These notes follow an antibody Fv, with heavy chain (HC) and light chain (LC) variable domains, through successive rounds of substitution against a transposase. Transposases are enzymes that move segments of DNA from place to place; the chain used here may be just one domain. The structures and the effects on binding all come from a prediction model, not from measurement, and may not reflect real binding.

Target (transposase): MIRIDSIWLATELMDMRAGTETALARVIAVFGAAKPHCAYLFANRRATRMKVLVHDGFGIWLAARRLNQGKFHWPGIRHGSEMQLDIEQLQALVLGLPWQRAGSSGAITRL
Starting antibody: VH: EVQLVESGGGLIQPGGSLRLSCVVSGFTVSSAFMSWIRQAPGKGLEWVSVIVTADISRYADSVKGRFTISRDSSQNTLYLQMNSLRAEDTAVYYCARSDDDDDAWGQGTLVTVSS VL: DIQMTQSPSPLSASVGDRVTITCQASQDIEGFLNWYQQKPGKAPKLLIHDADTLEAGVPSRFSGSGSGTDFTFTISSLQPEDIATYYCQQMYNERVTFGGGTKVEIK

Here is the predicted structure of the unmutated complex.
Amino acid sequence: MIRIDSIWLATELMDMRAGTETALARVIAVFGAAKPHCAYLFANRRATRMKVLVHDGFGIWLAARRLNQGKFHWPGIRHGSEMQLDIEQLQALVLGLPWQRAGSSGAITRL
Amino acid sequence: EVQLVESGGGLIQPGGSLRLSCVVSGFTVSSAFMSWIRQAPGKGLEWVSVIVTADISRYADSVKGRFTISRDSSQNTLYLQMNSLRAEDTAVYYCARSDDDDDAWGQGTLVTVSS
Amino acid sequence: DIQMTQSPSPLSASVGDRVTITCQASQDIEGFLNWYQQKPGKAPKLLIHDADTLEAGVPSRFSGSGSGTDFTFTISSLQPEDIATYYCQQMYNERVTFGGGTKVEIK
Repeated sequence: MIRIDSIWLATELMDMRAGTETALARVIAVFGAAKPHCAYLFANRRATRMKVLVHDGFGIWLAARRLNQGKFHWPGIRHGSEMQLDIEQLQALVLGLPWQRAGSSGAITRL
Repeated sequence: EVQLVESGGGLIQPGGSLRLSCVVSGFTVSSAFMSWIRQAPGKGLEWVSVIVTADISRYADSVKGRFTISRDSSQNTLYLQMNSLRAEDTAVYYCARSDDDDDAWGQGTLVTVSS
Repeated sequence: DIQMTQSPSPLSASVGDRVTITCQASQDIEGFLNWYQQKPGKAPKLLIHDADTLEAGVPSRFSGSGSGTDFTFTISSLQPEDIATYYCQQMYNERVTFGGGTKVEIK
């Protein structure tokens, strides 16, 4: 089973034709490094496709996802250059659902 | 508005060299995959080259080792250096932003390689 | 490189006919397929991206479908202004390839 400790989203967009070499270069440019047990998320401008680069401790692999209808709710650059997600947020994101909430567990922590 | 304007085409003898230029406006040349695509007279479209980062470029087998794609961000310009030209390189050369989201082409510049 | 086999070429049809053009990729390209229209003396114009999604301003008589390796472009009712050469293009990887083109003419 692949262990992923951290999930990172880039607010800067990526061309979905990027292969593993180009995607790795993009991860390094945005995040400074591709760290073991981390996943790095990118979307195209239309937010209809996304790619996930995963460093699993032994190597790098790249996964692609397309929505047949709708768009991924990708945060704009006003949210900084990067964001960290928990698994609940990732699950909502990949289904094309709104995922940004107060508190990572869904708990309301302020009004 | 996005514009791409090619220049540098012309008539050249086999074995010669030319450098094509594509001045872009409406976006930064380094913010997208930039491509050259050519079309021989009466023929179909043929991809030539793409630059994806400062250090990563790809070439069609027919031009590899003879052509070099590059860009200059200070001039917002894409280049194609063409060396050891052959008759089969005769074509209209298009500069394109080759983005899976956003598609933009220049008007093309004609290169003719003939004795 | 990914080979794109496009047919027919050429194609003649009457105004009002349904026109169908196919492209076959040498491997699964995951729907990374565009359709372009090119009129004489002009740069190609993108009509359809992602195999089936019309670009803004493109008439609804144009459509695309397909997945995996087999893709279809359709003009539901051919109009005189649709005289052009049509190309499919795979966008699956950084090394883009085009189909051979289909010249559509009015009988």

Residues are numbered sequentially along each chain as shown, not by an antibody scheme.

The modelled site combined a loop (Met14 to Gly19), the start of a helix (Glu21, Thr22) and an arginine-rich patch (Arg45, Arg46, Arg49). In the starting antibody, HC Phe33 lay against target Asp15 and Arg17, while HC Ile56 covered Glu21 and Thr22. HC Asp99, Asp100 and Asp101 reached the loop and the arginine patch. On the light chain, Glu30, Asp50 and Glu55 faced arginines, Phe32 rested on Met16 and Arg49, and Glu94 hydrogen-bonded to Thr22 and the backbone of Gly19.

Each mutant below is compared with the parent sequence, meaning the best design so far. Only a mutant predicted to be better replaces it.

## Mutant 1: HC Asp101Glu + LC Tyr92Asn

In the parent sequence, HC Asp101 hydrogen-bonded to target Asn44 and to the backbone of Arg45 and Arg46. LC Tyr92 had no steady contact. Predicted affinity was essentially unchanged, so the parent sequence stayed. HC Glu101 kept those hydrogen bonds and added a salt bridge to Arg45, while LC Asn92 only grazed Arg17. Glutamate keeps aspartate's negative charge on a longer side chain, which probably explains why the arginine patch accepted either.

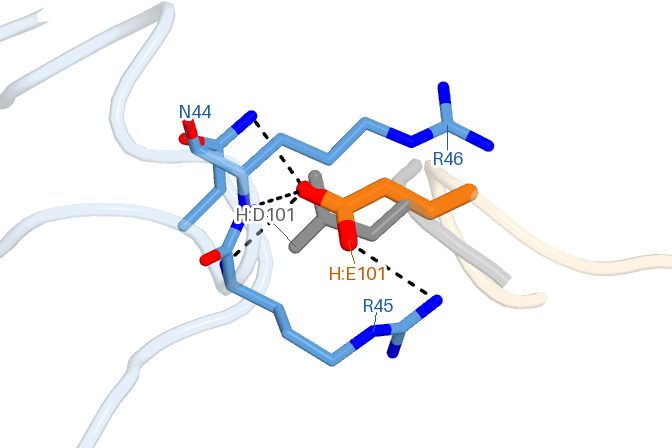
HC Asp101Glu beside target Asn44, Arg45 and Arg46, with the old side chain in gray, the new one in orange and the target residues in blue. Dashes in these pictures mark polar contacts in a single prediction; a bond that most other predictions lack is treated as absent in the text.

## Mutant 2: HC Ile56Thr + HC Arg58Tyr + HC Asp99Asn + LC Tyr92Pro

HC Ile56 had covered target Glu21 and Thr22, HC Arg58 had paired with Glu21, and HC Asp99 had bridged to Arg45 despite sitting near the like-charged Asp15. LC Tyr92 was still without a steady contact. The predicted effect was strongly negative, and the parent sequence was kept. The model gave no trustworthy placement for this mutant, so its new contacts cannot be read. The set removed a greasy side chain and two charged ones, but nothing here shows which loss mattered.

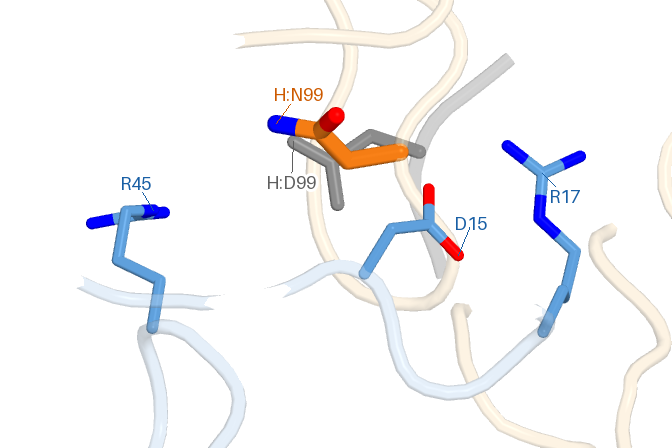
HC Asp99Asn, with target Asp15, Arg17 and Arg45.

## Mutant 3: HC Phe33Trp + LC Tyr92Glu

HC Phe33 had rested on target Asp15 and Arg17; LC Tyr92 had contributed no steady contact. Neither gain nor loss was expected overall, and the parent sequence remained in place. HC Trp33 kept both neighbors and extended to Ala18, as its larger aromatic surface would allow. LC Glu92 made only slight contact with Arg17. Elsewhere, HC Asp101 exchanged its backbone hydrogen bonds for a salt bridge with Arg46.

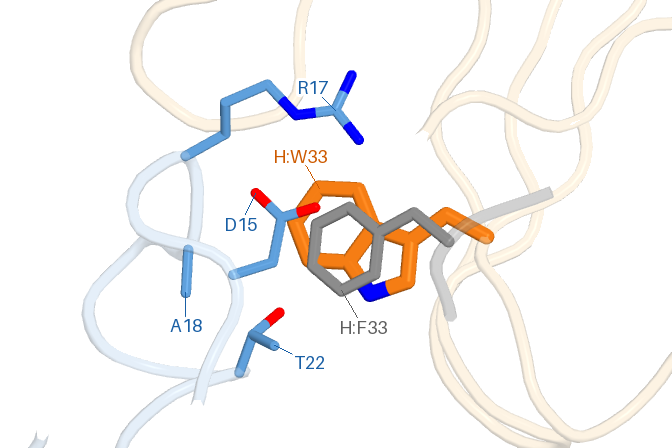
HC Phe33Trp near target Asp15, Arg17, Ala18 and Thr22.

## Mutant 4: HC Ile56Arg + LC Tyr92Thr + LC Asn93Arg

HC Ile56 had covered target Glu21 and Thr22, LC Asn93 had brushed Arg17, and LC Tyr92 had made no lasting contact. Predicted affinity decreased, and the substitutions were not carried forward. The whole binding pose shifted. HC Arg56 bridged to Glu12 but sat close to Arg26, a probable source of repulsion. LC Arg93 lay along Glu21, LC Thr92 made slight contact with Thr22, and the salt bridge from HC Arg58 to Glu21 disappeared.

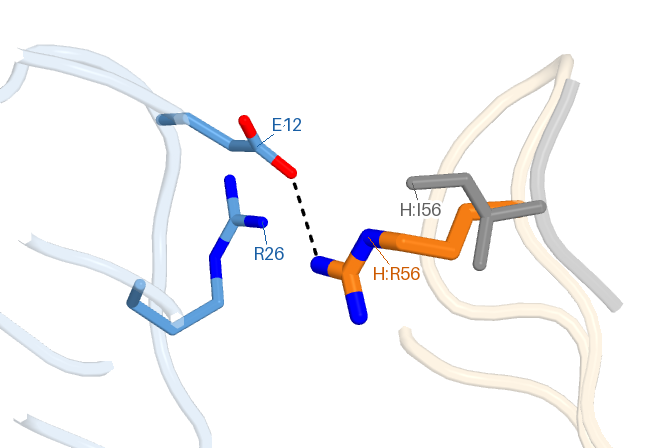
HC Ile56Arg with target Glu12 and Arg26, the old binder laid onto the new pose.

## Mutant 5: HC Asp99Thr + HC Asp100Glu

HC Asp99 had bridged to target Arg45 while lying near Asp15. HC Asp100 also sat near Asp15, touched Met16 and hydrogen-bonded to its backbone. Predicted affinity was much higher, and this mutant became the new parent sequence. HC Glu100 now spanned Asp15, Met16, Arg17 and Asn44, adding a hydrogen bond to Asn44. HC Thr99 made only light contact with Asp15 and Arg17. Glutamate's extra length plausibly gave the wider reach, and threonine removed one negative charge beside Asp15; the two effects were not separated.

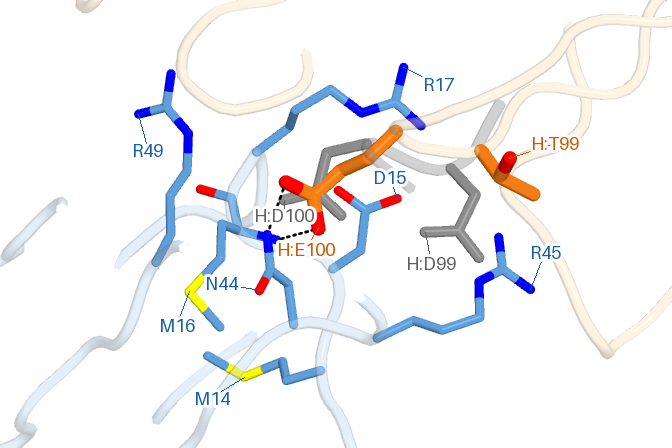
HC Asp100Glu and HC Asp99Thr among target Met14, Asp15, Met16, Arg17, Asn44, Arg45 and Arg49.

## Mutant 6: HC Ala54Val + HC Arg58Phe + LC Glu30Asp

HC Ala54 had no steady contact, HC Arg58 was paired with target Glu21, and LC Glu30 hydrogen-bonded through its backbone to Arg49. The combination was expected to hurt, and the parent sequence was retained. HC Val54 reached Ala25, and LC Asp30 formed salt bridges with Arg49 and Arg66. HC Phe58, being uncharged, could not replace the salt bridge to Glu21 and made only light contact there. That loss may have contributed, but the three changes came together.

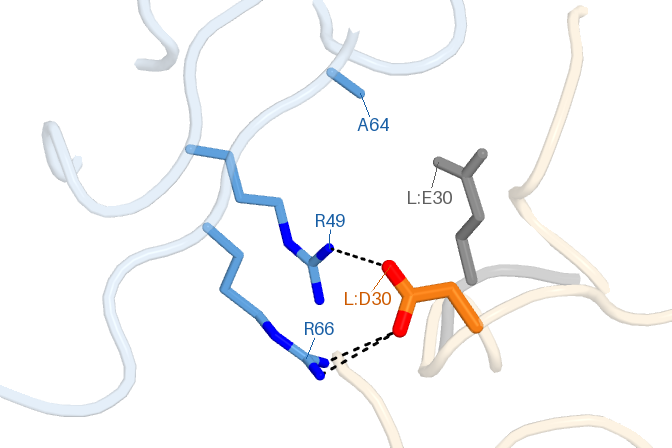
LC Glu30Asp with target Arg49, Ala64 and Arg66.

## Mutant 7: HC Glu100Asn + HC Asp101Gln + LC Asp50Gln + LC Asn93Asp

HC Glu100 spanned target Asp15 to Arg17 and hydrogen-bonded to Asn44. HC Asp101 bridged to Arg45 and Arg46, LC Asp50 to Arg46 and Arg49, and LC Asn93 shared a backbone hydrogen bond with Arg17. Predicted affinity was far lower, and the parent sequence stood. No reliable placement emerged, so the new contacts are unknown. Three acids had become neutral amides opposite an arginine-rich surface, a likely though unisolated cause.

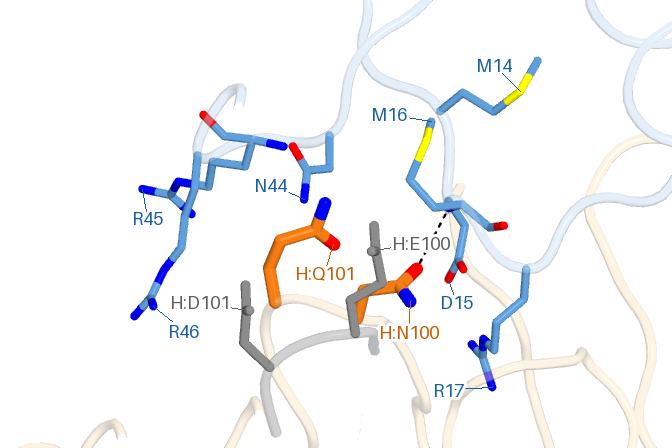
HC Glu100Asn and HC Asp101Gln around target Met14, Asp15, Met16, Arg17, Asn44, Arg45 and Arg46.

## Mutant 8: HC Phe33Trp + HC Ala54Val + HC Asp101Glu + LC Glu30Asp

HC Phe33 lay on target Asp15 and Arg17, HC Ala54 touched nothing steadily, HC Asp101 bridged to Arg45 and Arg46, and LC Glu30 used its backbone to bond Arg49. Together these changes were expected to help, and the mutant became the new parent sequence. HC Trp33 added Ala18, HC Val54 covered Thr22, Ala25 and Arg26, and LC Asp30 bridged to Arg49 and Arg66. HC Glu101 kept both salt bridges. More nonpolar surface and well-placed negative charge may both have helped; no single substitution can take the credit.

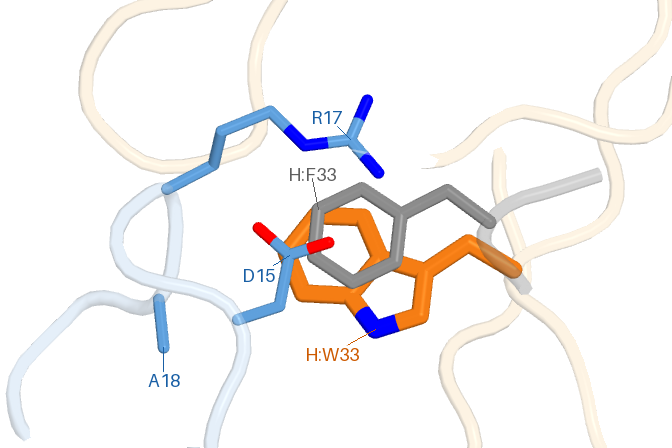
HC Phe33Trp with target Asp15, Arg17 and Ala18.

## Mutant 9: HC Trp33Tyr + HC Ile56Tyr + LC Asp30Trp + LC His49Trp

HC Trp33 covered target Asp15, Arg17 and Ala18; HC Ile56 covered Glu21 and Thr22; LC Asp30 bridged to Arg49 and Arg66; LC His49 had no steady contact. The predicted effect was severely negative, leaving the parent sequence unchanged. Again the model offered no dependable placement. Replacing LC Asp30 with tryptophan removed a negative charge facing two arginines, which may be part of the answer.

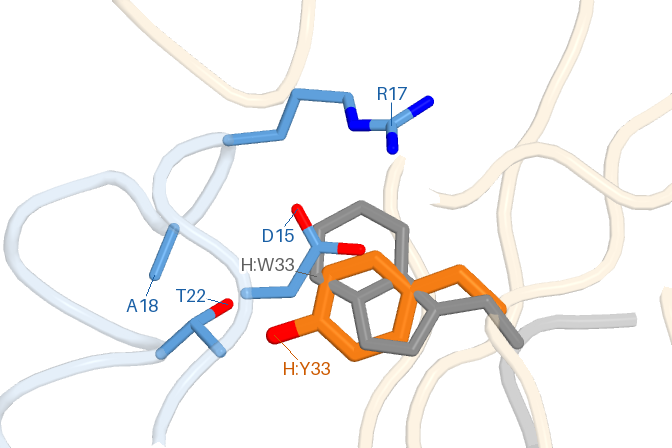
HC Trp33Tyr near target Asp15, Arg17, Ala18 and Thr22.

## Mutant 10: HC Asp55Gly + HC Arg58Phe + LC Met91Gln

HC Asp55 made no steady contact, HC Arg58 was paired with target Glu21, and LC Met91 lay against Arg17. Predicted affinity increased, and all three substitutions were carried into the new parent sequence. LC Gln91 still lay against Arg17 and now hydrogen-bonded to it, as a polar side chain can and methionine's does not readily. HC Gly55 remained without contact, and HC Phe58 only skimmed Thr22. Some contacts with Thr22 were lost elsewhere, so the gain is only partly explained.

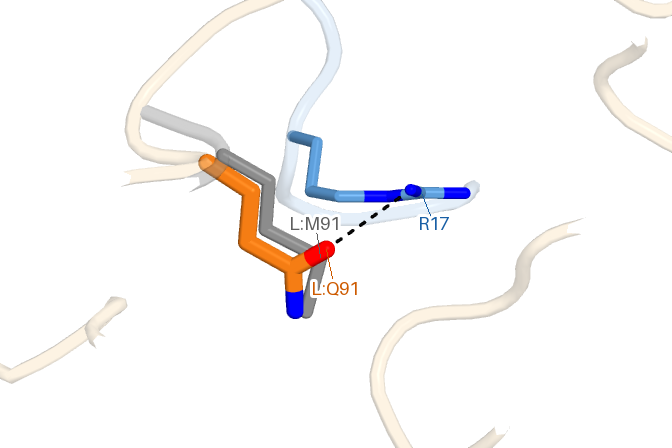
LC Met91Gln beside target Arg17.

## Mutant 11: HC Phe58Tyr + HC Glu100Ser + HC Glu101Leu + LC Asp30Gly

HC Phe58 made slight contact with target Thr22. HC Glu100 spanned Asp15 to Arg17 and bonded Asn44, HC Glu101 bridged to Arg45 and Arg46, and LC Asp30 bridged to Arg49 and Arg66. Predicted affinity fell sharply, and the parent sequence was kept. HC Tyr58 gained a hydrogen bond to Thr22, but HC Ser100 retained only a brush with Arg17, HC Leu101 lay on the arginines without pairing, and LC Gly30 lost its salt bridges. Losing three acids near arginines is the likeliest reason.

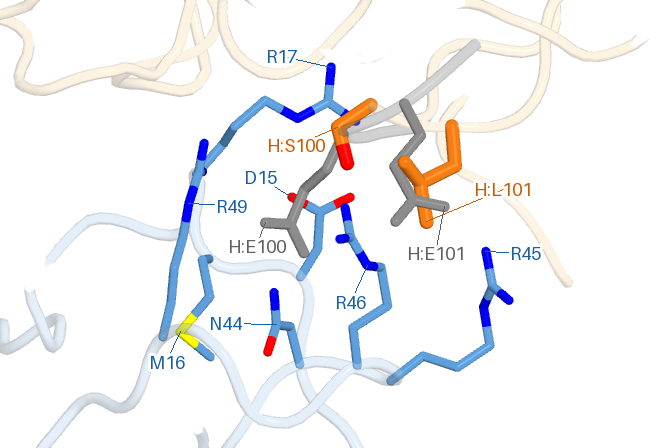
HC Glu100Ser and HC Glu101Leu with target Asp15, Met16, Arg17, Asn44, Arg45, Arg46 and Arg49.

## Mutant 12: HC Glu100Ser + LC Phe32Tyr

HC Glu100 held the loop and Asn44 as before, and LC Phe32 covered target Met16, Arg17 and Arg49. This pair was expected to hurt badly, so the parent sequence stayed. HC Ser100 made only a faint contact with Arg46, probably because serine is too short to span the same surface. LC Tyr32 hydrogen-bonded to Arg49 but left Met16 and Arg17. The two contributions cannot be separated.

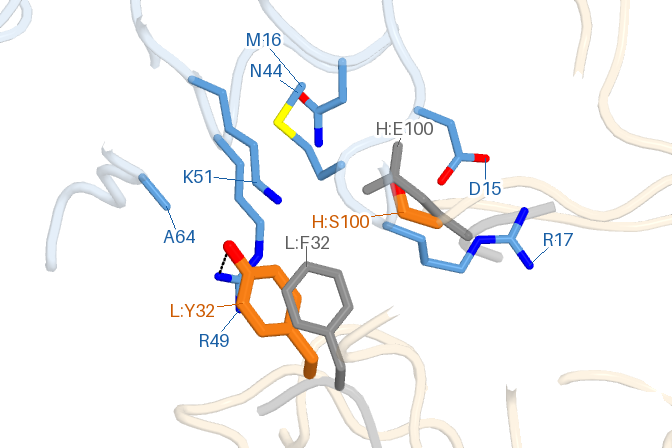
HC Glu100Ser and LC Phe32Tyr around target Asp15, Met16, Arg17, Asn44, Arg49, Lys51 and Ala64.

## Mutant 13: HC Phe58His + HC Ser98Met + LC Phe32Leu + LC Tyr92Gly

HC Ser98 hydrogen-bonded to target Arg17 through both side chain and backbone. LC Phe32 covered Met16, Arg17 and Arg49, while HC Phe58 and LC Tyr92 made only light contacts. Predicted affinity was lower, and none of the changes was kept. HC Met98 retained just the backbone bond, LC Leu32 touched only Arg49, and HC His58 and LC Gly92 had no steady contact. Leucine's smaller, non-aromatic side chain probably covered less of the site, though other changes may share the blame.

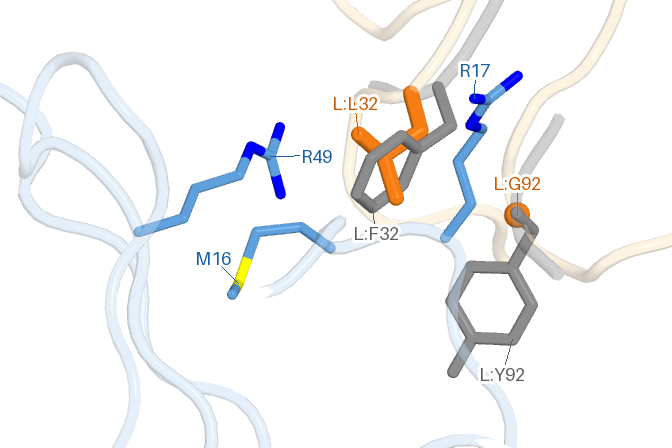
LC Phe32Leu and LC Tyr92Gly near target Met16, Arg17 and Arg49.

## Mutant 14: HC Ile56Phe + LC Asp50Arg + LC Gln91Arg

HC Ile56 lay against target Glu21, LC Asp50 lightly touched Arg49, and LC Gln91 bonded Arg17. A large drop in affinity was predicted, and the parent sequence held. HC Phe56 actually covered more, reaching Glu21, Thr22 and Ala25. LC Arg91, however, faced the like-charged Arg17, and LC Arg50 only grazed Thr48. Added positive charge near a positive surface is the probable problem.

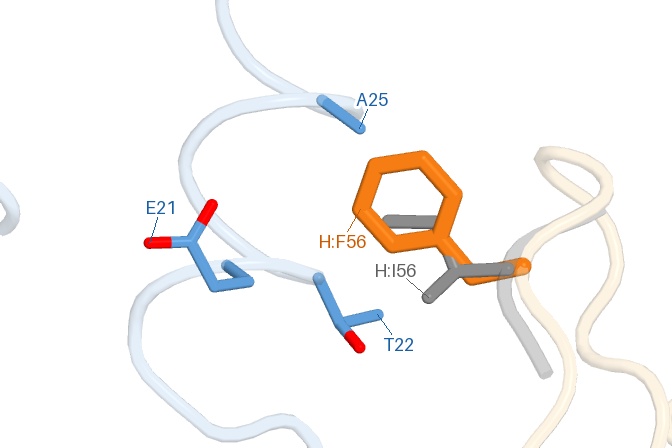
HC Ile56Phe with target Glu21, Thr22 and Ala25.

## Mutant 15: HC Thr99Gln + LC Asp30Leu

HC Thr99 made light contact with target Asp15 and Arg17, and LC Asp30 bridged to Arg49 and Arg66. Predicted affinity was much lower, so neither substitution was adopted. HC Gln99 gained a hydrogen bond to Arg45, but LC Leu30 merely grazed Arg66. An uncharged leucine cannot form the lost salt bridges, a likely contributor. LC Phe32 also lost its hold on Met16 and Arg17.

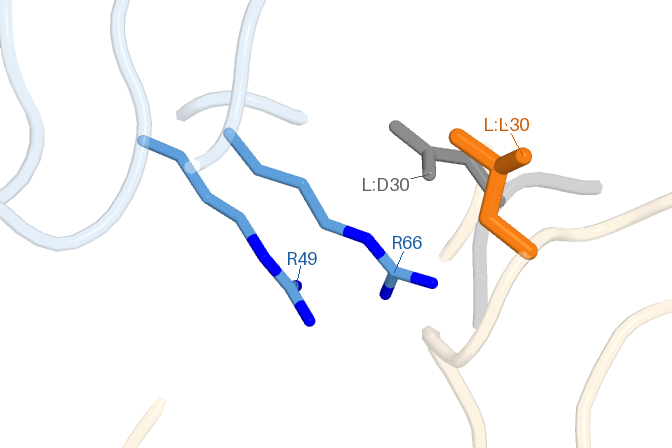
LC Asp30Leu with target Arg49 and Arg66.

## Mutant 16: HC Trp33Glu + LC Phe32Tyr

HC Trp33 covered target Asp15, Arg17 and Ala18, and LC Phe32 covered Met16, Arg17 and Arg49. The predicted effect was again strongly negative, and the parent sequence was retained. HC Glu33 formed a salt bridge with Arg17 but came close to the like-charged Asp15 and gave up the broad aromatic contact. LC Tyr32 kept Met16 and Arg49 but not Arg17. Repulsion from Asp15 may have offset the new salt bridge.

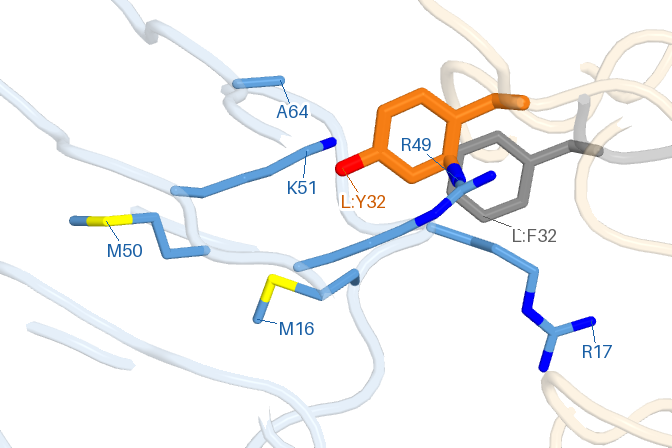
LC Phe32Tyr among target Met16, Arg17, Arg49, Met50, Lys51 and Ala64.

## Mutant 17: LC Asp30Glu + LC Asp50Glu + LC Tyr92Arg

LC Asp30 bridged to target Arg49 and Arg66, LC Asp50 lightly touched Arg49, and LC Tyr92 skimmed Met16 and Arg17. Predicted affinity barely moved, and the parent sequence was not replaced. LC Glu30 kept Arg49 but lost Arg66, LC Glu50 gained a salt bridge with Arg49, and LC Arg92 touched the same residues as before. Preserving the negative charge at positions 30 and 50 probably explains the small effect.

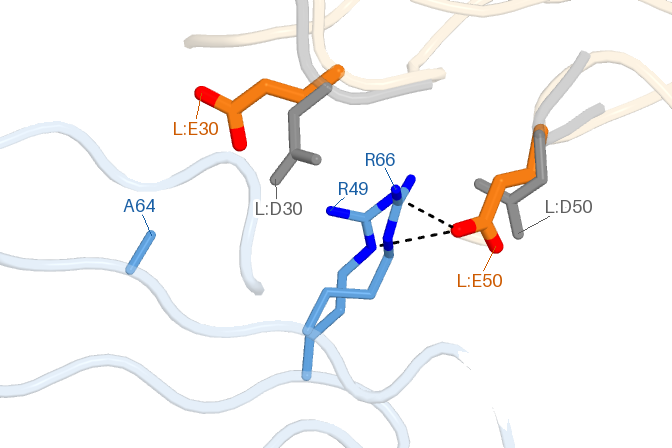
LC Asp30Glu and LC Asp50Glu near target Arg49, Ala64 and Arg66.

## The final design

The parent sequence left standing was mutant 10, with predicted affinity far higher than the starting antibody's. It carries HC Phe33Trp, Ala54Val, Asp55Gly, Arg58Phe, Asp99Thr, Asp100Glu and Asp101Glu, with LC Glu30Asp and Met91Gln.

Final antibody: VH: EVQLVESGGGLIQPGGSLRLSCVVSGFTVSSAWMSWIRQAPGKGLEWVSVIVTVGISFYADSVKGRFTISRDSSQNTLYLQMNSLRAEDTAVYYCARSTEEDDAWGQGTLVTVSS VL: DIQMTQSPSPLSASVGDRVTITCQASQDIDGFLNWYQQKPGKAPKLLIHDADTLEAGVPSRFSGSGSGTDFTFTISSLQPEDIATYYCQQQYNERVTFGGGTKVEIK

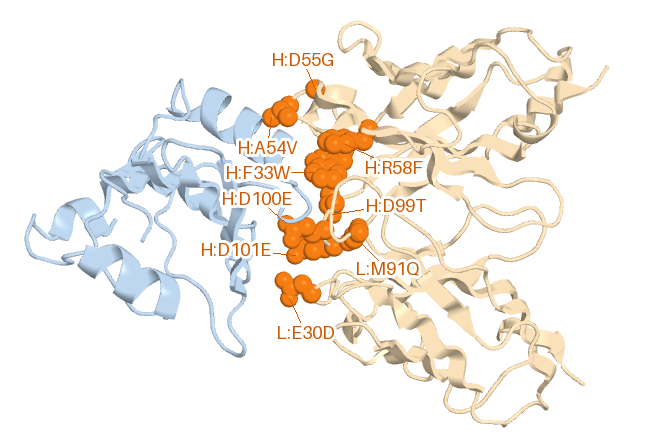
The whole final complex, target in pale blue and binder in pale orange, with side chains that differ from the start shown as orange spheres.

## What this target wants from a binder

The predictions favor negative charge opposite the target's arginines. At HC 101, aspartate and glutamate both served, whereas glutamine and leucine appeared only in losing combinations. At LC 30, aspartate or glutamate was accepted, while tryptophan, glycine and leucine all came with large losses. HC 100 favored glutamate, long enough to span Asp15 to Asn44; asparagine and serine there accompanied large losses. Its closeness to Asp15 appeared tolerable.

The loop favored aromatic cover: tryptophan or phenylalanine at HC 33 and phenylalanine at LC 32. Tyrosine did poorly at both positions, but always alongside other changes. Isoleucine at HC 56 outlasted every replacement, again only in combinations. At LC 91, glutamine suited Arg17, whereas arginine there brought like charges together.

Other positions were more forgiving. LC 92 accepted several side chains with little predicted effect, and the salt bridge from HC Arg58 to Glu21 proved dispensable in the final combination. The predictions advise against removing acids that face the arginines, adding positive charge beside them, or shortening HC Glu100. Because nearly every mutant combined substitutions, single changes would be the best test of these lessons.